Tuning a minibinder against an RsbRD N-terminal domain protein

The surface this binder covers is a patchwork of helices and loops, with hydrophobic side chains lying among charged ones. It belongs to a bacterial target, the RsbT co-antagonist protein RsbRD N-terminal domain-containing protein. Every structure and binding outcome here comes from computation, not measurement.

Target sequence: MKEIRAFIRDHRETVLFQWKKESMEMFPEQSRNVMQVKTDPFSNPIPHALGKGIEMLVGDLCEDEENNLEKGLANLGRLLGVQDMPPSQSLSFFFKLRPLVCKLASRKRSKSIFPDDELHELQLWVEQKMLRLFDQFMIHREKIYQMKGDEIKQRNYMLLRKSGQ

Starting binder, 89 residues: GEVEVEVEALGERIRLRIRAPEPVIERLERLADLAAAQPDPDAFIEAAVDLFDELSIRGLIHFPEPYSKFEEFLIFTRAVREIGRRRAR

This is the structural model for those sequences.
Amino acid sequence: MKEIRAFIRDHRETVLFQWKKESMEMFPEQSRNVMQVKTDPFSNPIPHALGKGIEMLVGDLCEDEENNLEKGLANLGRLLGVQDMPPSQSLSFFFKLRPLVCKLASRKRSKSIFPDDELHELQLWVEQKMLRLFDQFMIHREKIYQMKGDEIKQRNYMLLRKSGQ
Amino acid sequence: GEVEVEVEALGERIRLRIRAPEPVIERLERLADLAAAQPDPDAFIEAAVDLFDELSIRGLIHFPEPYSKFEEFLIFTRAVREIGRRRAR
Repeated sequence: MKEIRAFIRDHRETVLFQWKKESMEMFPEQSRNVMQVKTDPFSNPIPHALGKGIEMLVGDLCEDEENNLEKGLANLGRLLGVQDMPPSQSLSFFFKLRPLVCKLASRKRSKSIFPDDELHELQLWVEQKMLRLFDQFMIHREKIYQMKGDEIKQRNYMLLRKSGQ
Repeated sequence: GEVEVEVEALGERIRLRIRAPEPVIERLERLADLAAAQPDPDAFIEAAVDLFDELSIRGLIHFPEPYSKFEEFLIFTRAVREIGRRRAR
């Protein structure tokens, strides 16, 4: 991905800004209005975690040396796992990257497309990172199922004790 | 124990109630102290998600309206920060 990676490095802040902005589309419009208010991460954790995850993903694309992508994806997967959204919706922001990069390139270059083999490599990268985030998302969903099961068992135990069992 | 806190979120003032065993209230207070110290937002998010899920699943947290999970989590994190502000005095 030499050309795509170089382009993303040259336009890093624009790619980050646009990808973060478009990624908010996964949430209902009412929620998006709240998330657009500038607040610190302790008062608005969802845009913080999403923004950091996207920063780490772009850092991986740019081959940054000290890029802790695993931590970024784990934190993002945890937060997305809380939401009442299926994984297809929670992971949908990955599909925004290629169109936004291609659109930005068409504005900045005399040629509007990258080599087909580089576009295939970008798509493979997207698929691989999306699966890694899915693994993190599922770790959290499994914890939720475990807690629900434990709660049901505890309530059943208390009911049996009250019935004189 | 019981904690009641009013916060501004979603363009309104929202009263949140948590009725939980004392060990859970102590976890809430530790999370609130972490928010007040503001040393590590990632550690806060991790602990906040874990506590929110437990409160929600066990029916220990009470919202005045039928909010979405996104909205509930936002209200919860702002409540935790308000509790931390009060405790830090």

The binder meets the target mainly through its second and third helices. Each trial changes the working design, the best binder so far, and is compared with it.

1. With Glu46Ser and Phe70His together, the predicted hold of the binder on the target tightens. In helix 2, Ser46 replaces a salt bridge to target Arg78 with a hydrogen bond. In helix 3, His70 keeps the packing on target Phe27 and Ser31 and the backbone hydrogen bond to Gln83, trades Met35 and Ile46 for Pro28, and adds a hydrogen bond to Ser31. A polar ring may suit this partly polar patch, but neither change can be credited alone. Both enter the working design.

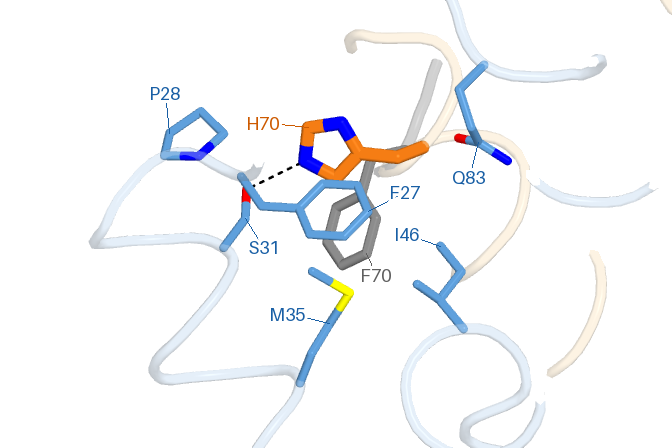
Phe70His beside target Phe27, Pro28, Ser31, Met35, Ile46 and Gln83, with the old side chain gray, the new one orange and target residues blue. Throughout, dashed lines are the polar contacts of just the one model drawn; only those that persist from model to model count as bonds in the text.

2. The Asp53Ala variant is predicted to gain affinity for the target. In helix 2, the aspartate hydrogen-bonds to target His140 and lies against Ile144 and Met147, whereas alanine only grazes those hydrophobic residues and Val82. Removing a charge from such greasy surroundings may outweigh the lost bond, and binder Asp50 also gains a salt bridge to target Arg78. Ala53 is kept.

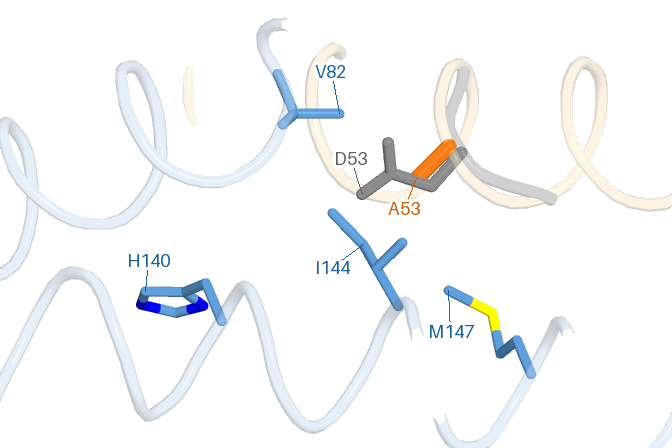
Asp53Ala with target Val82, His140, Ile144 and Met147.

3. The Val49Ser variant's modelled grip on the target is looser than before. From helix 2, valine packs against target Arg78, Leu79 and Val82, while serine reaches only Arg78. A small polar group probably leaves this hydrophobic spot underfilled. Val49 stays.

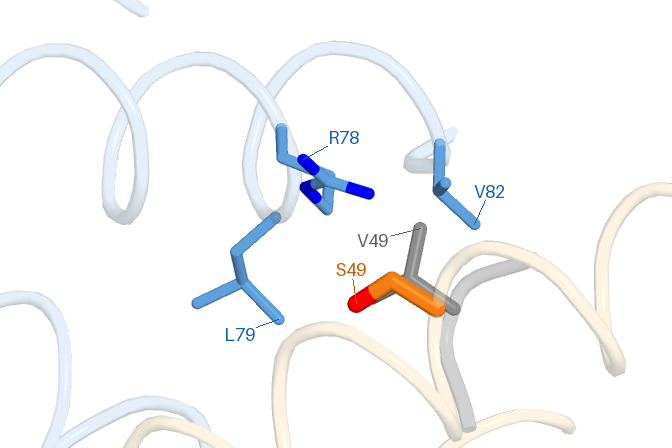
Val49Ser with target Arg78, Leu79 and Val82.

4. With Arg58Tyr, the computed hold is about the same. The helix 2 arginine only brushes target Glu151, and tyrosine rests more fully against it. That extra contact seems to count for little, and the working design keeps Arg58.

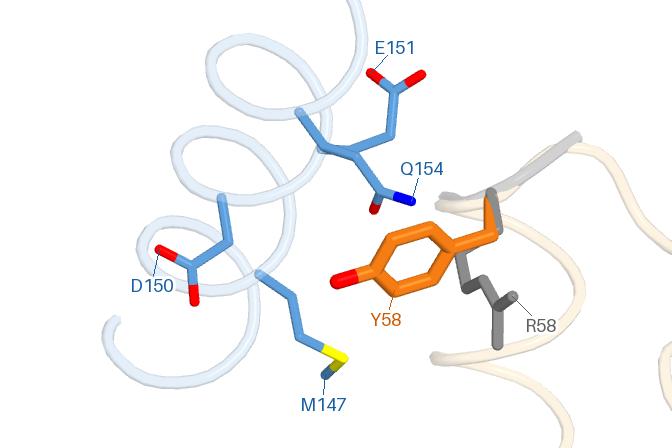
Arg58Tyr with target Met147, Asp150, Glu151 and Gln154.

5. The Ser68Asp variant is expected to keep roughly the affinity of the working design. This binder loop residue skims target Asp84 as serine and target Pro28 as aspartate. Neither engages the surface closely, which may be why the added charge hardly matters. The change is dropped.

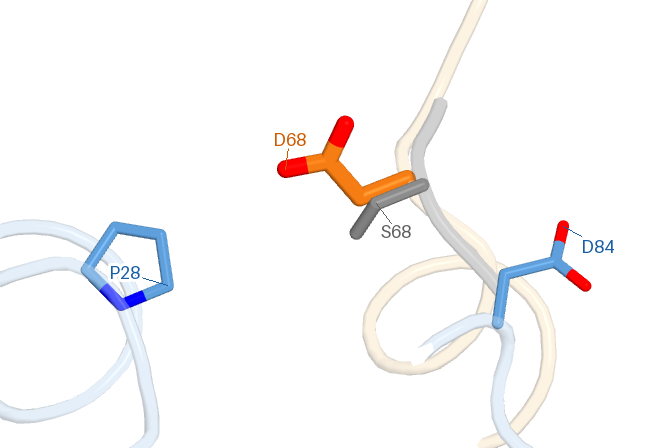
Ser68Asp with target Pro28 and Asp84.

6. The Phe73Leu variant's predicted grip is tighter than before. In helix 3, phenylalanine contacts target Pro45, Ile46 and Leu79, and leucine keeps Pro45 and Ile46. Binder Ser46 also gains a hydrogen bond to target Asn75. A smaller side chain that is still hydrophobic may let the helices settle more comfortably. Leu73 is carried forward.

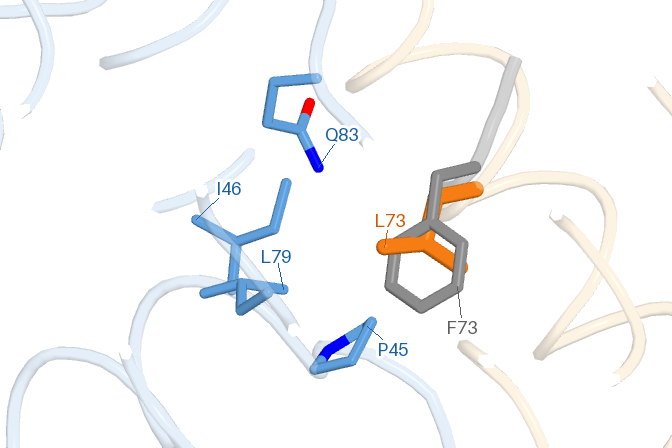
Phe73Leu with target Pro45, Ile46, Leu79 and Gln83.

7. With Asp50Val, the modelled hold loosens. The helix 2 aspartate lies against target Arg78 and forms a salt bridge with it, while valine hardly reaches it. Losing that charge pairing is the likely cost, although binder Asp42 also loses a salt bridge to target Lys52, and binder Phe52 leaves target Val82. Asp50 stays.

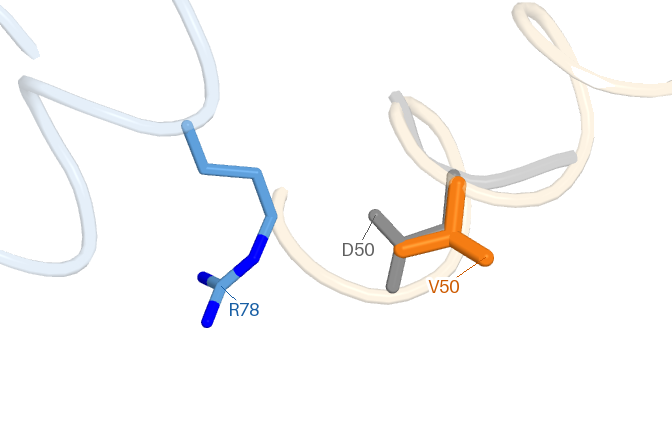
Asp50Val with target Arg78.

8. The Ala35Pro variant is predicted to gain affinity. In helix 1, alanine makes only glancing contact with target Phe42, whereas proline packs against it. Proline rings often sit well on aromatic rings, which may explain the gain. Other contacts shift too: binder Arg85 gains a salt bridge to target Asp40, and binder Asp42 loses its bridge to target Lys52. Pro35 joins the working design.

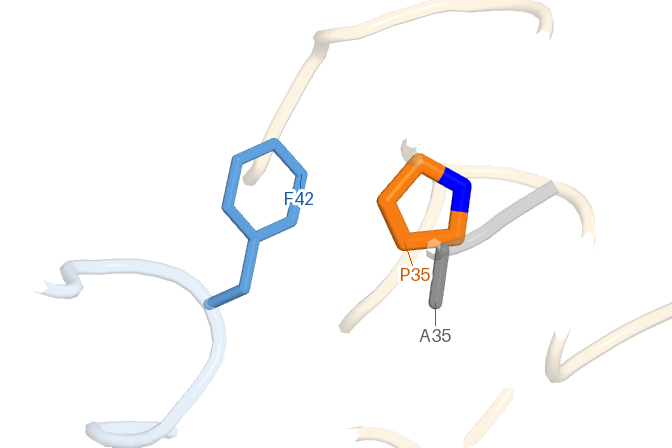
Ala35Pro with target Phe42.

9. The Lys69Tyr variant's computed grip is far looser than before. The helix 3 lysine lies along target Gln83 and Asp84, but tyrosine touches only Gln83. Binder Ser46 also loses its hydrogen bonds to target Asn75 and Arg78. A flexible, positive side chain probably suits this acidic loop better than a bulky ring does. Lys69 is retained.

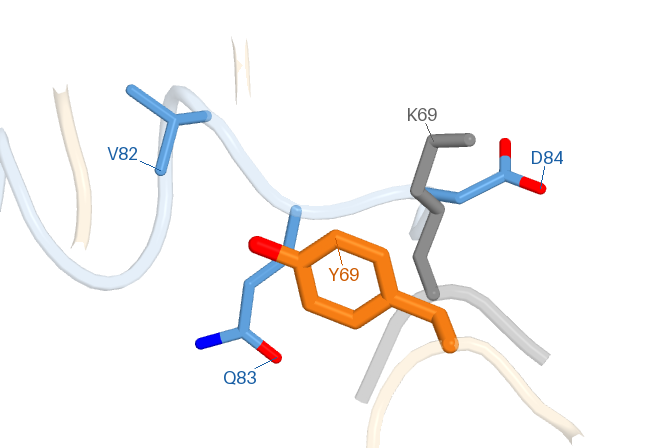
Lys69Tyr with target Val82, Gln83 and Asp84.

10. With Ser68Ala, the predicted hold is essentially unchanged. The loop serine's light touch on target Asp84 gives way to no lasting contact. As with aspartate here, the result suggests a position that contributes little. Ser68 remains.

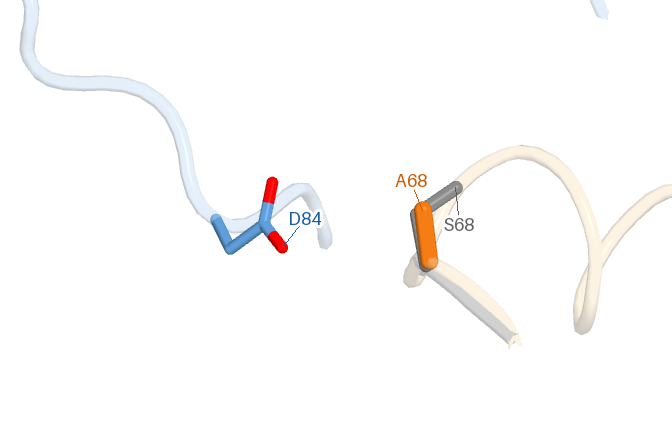
Ser68Ala with target Asp84.

11. The Arg85Leu variant is expected to keep about the same affinity. In helix 3, leucine gives up the arginine's salt bridge to target Asp40 and finds no stable partner. The bridge may be dispensable because binder Arg81 also pairs with Asp40, or a new one between binder Glu8 and target Lys38 may compensate. The change is not kept.

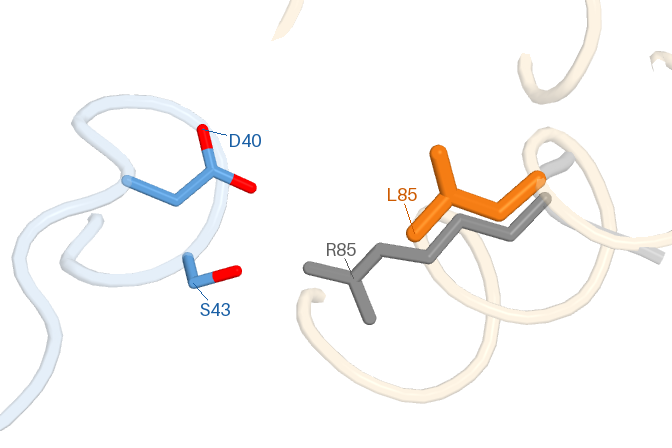
Arg85Leu with target Asp40 and Ser43.

12. The Val49Ile variant's modelled grip is no tighter or looser than before. Isoleucine meets the same target residues as valine: Arg78, Leu79 and Val82. Set beside the serine result, this suggests that the spot needs a branched hydrophobic group but gains nothing from an extra carbon. Val49 stays.

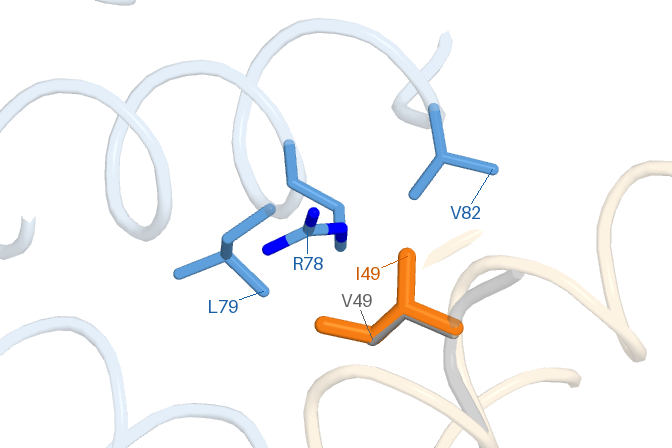
Val49Ile with target Arg78, Leu79 and Val82.

13. With Arg58Lys, the computed hold is much the same. In the current working design the arginine rests on target Glu151, while lysine keeps the charge but only grazes it. As with tyrosine, the closeness of this contact appears unimportant. Arg58 remains.

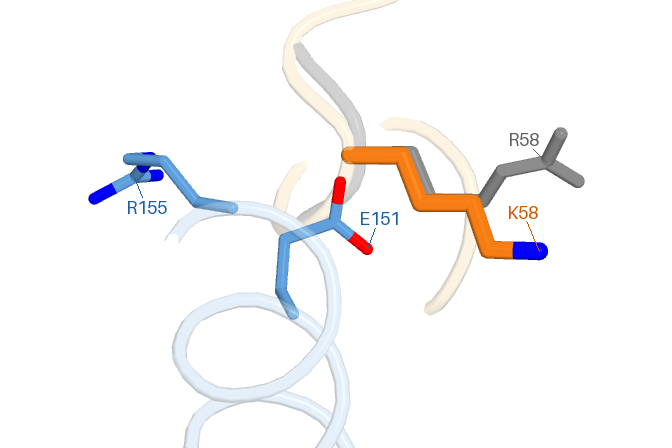
Arg58Lys with target Glu151 and Arg155.

14. The variant combining Arg58Ser and Lys69Phe is predicted to lose a great deal of affinity. Ser58 scarcely reaches target Glu151. Phe69 contacts target Val82 and Gln83 in place of Gln83 and Asp84, and neighbouring binder His70 loses its backbone hydrogen bond to target Gln83. The changes are not separated here, but the tolerance of position 58 and the earlier Lys69Tyr result make the ring at 69 the likelier cause. Neither is kept.

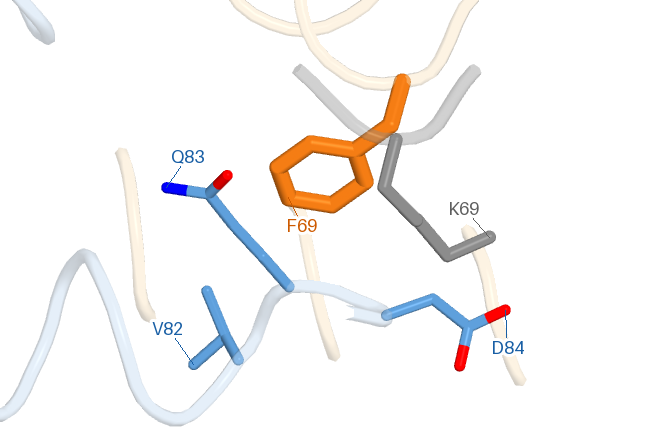
Lys69Phe with target Val82, Gln83 and Asp84.

15. The Leu73Ala variant's predicted grip is looser than before. Leucine packs against target Pro45, whereas alanine only brushes Pro45 and Gln83. Since leucine outperforms both phenylalanine and alanine, the site seems to prefer a medium-sized hydrophobic side chain. Leu73 stays.

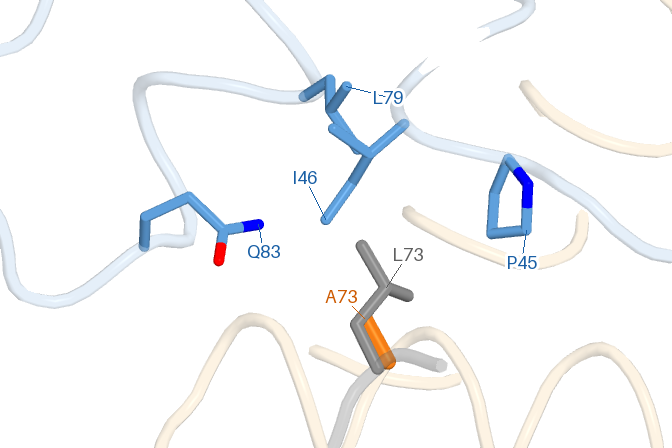
Leu73Ala with target Pro45, Ile46, Leu79 and Gln83.

The best design overall is the one from trial 8, carrying Ala35Pro, Glu46Ser, Asp53Ala, Phe70His and Phe73Leu. It is predicted to bind far better than the starting binder, and its interface is modelled with confidence.

Final sequence: GEVEVEVEALGERIRLRIRAPEPVIERLERLADLPAAQPDPDAFISAAVDLFAELSIRGLIHFPEPYSKHEELLIFTRAVREIGRRRAR

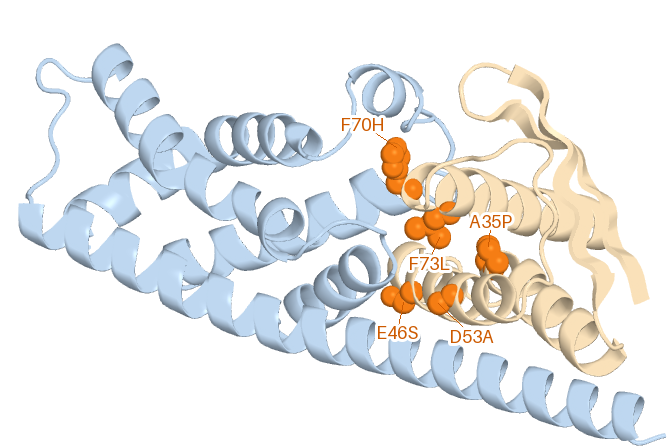
The final complex, with the target pale blue, the binder pale orange and side chains that differ from the start as orange spheres.

The predictions favor hydrophobic side chains of moderate size at the heart of this interface: valine or isoleucine at binder position 49 against target Leu79 and Val82, leucine at 73 against target Pro45, and proline at 35 against target Phe42. Beside target Ile144 and Met147, they favor alanine over aspartate at 53.

Among the polar contacts, they favor Asp50 opposite target Arg78 and Lys69 alongside target Gln83 and Asp84. Binder Ser46 and His70, which hydrogen-bond to the target, are supported only as a pair. Binder positions 58, 68 and 85 tolerate the single changes tried but gain nothing from them.

The choices to avoid are serine at 49, alanine at 73, giving up the acid at 50 for valine and, above all, an aromatic ring in place of Lys69.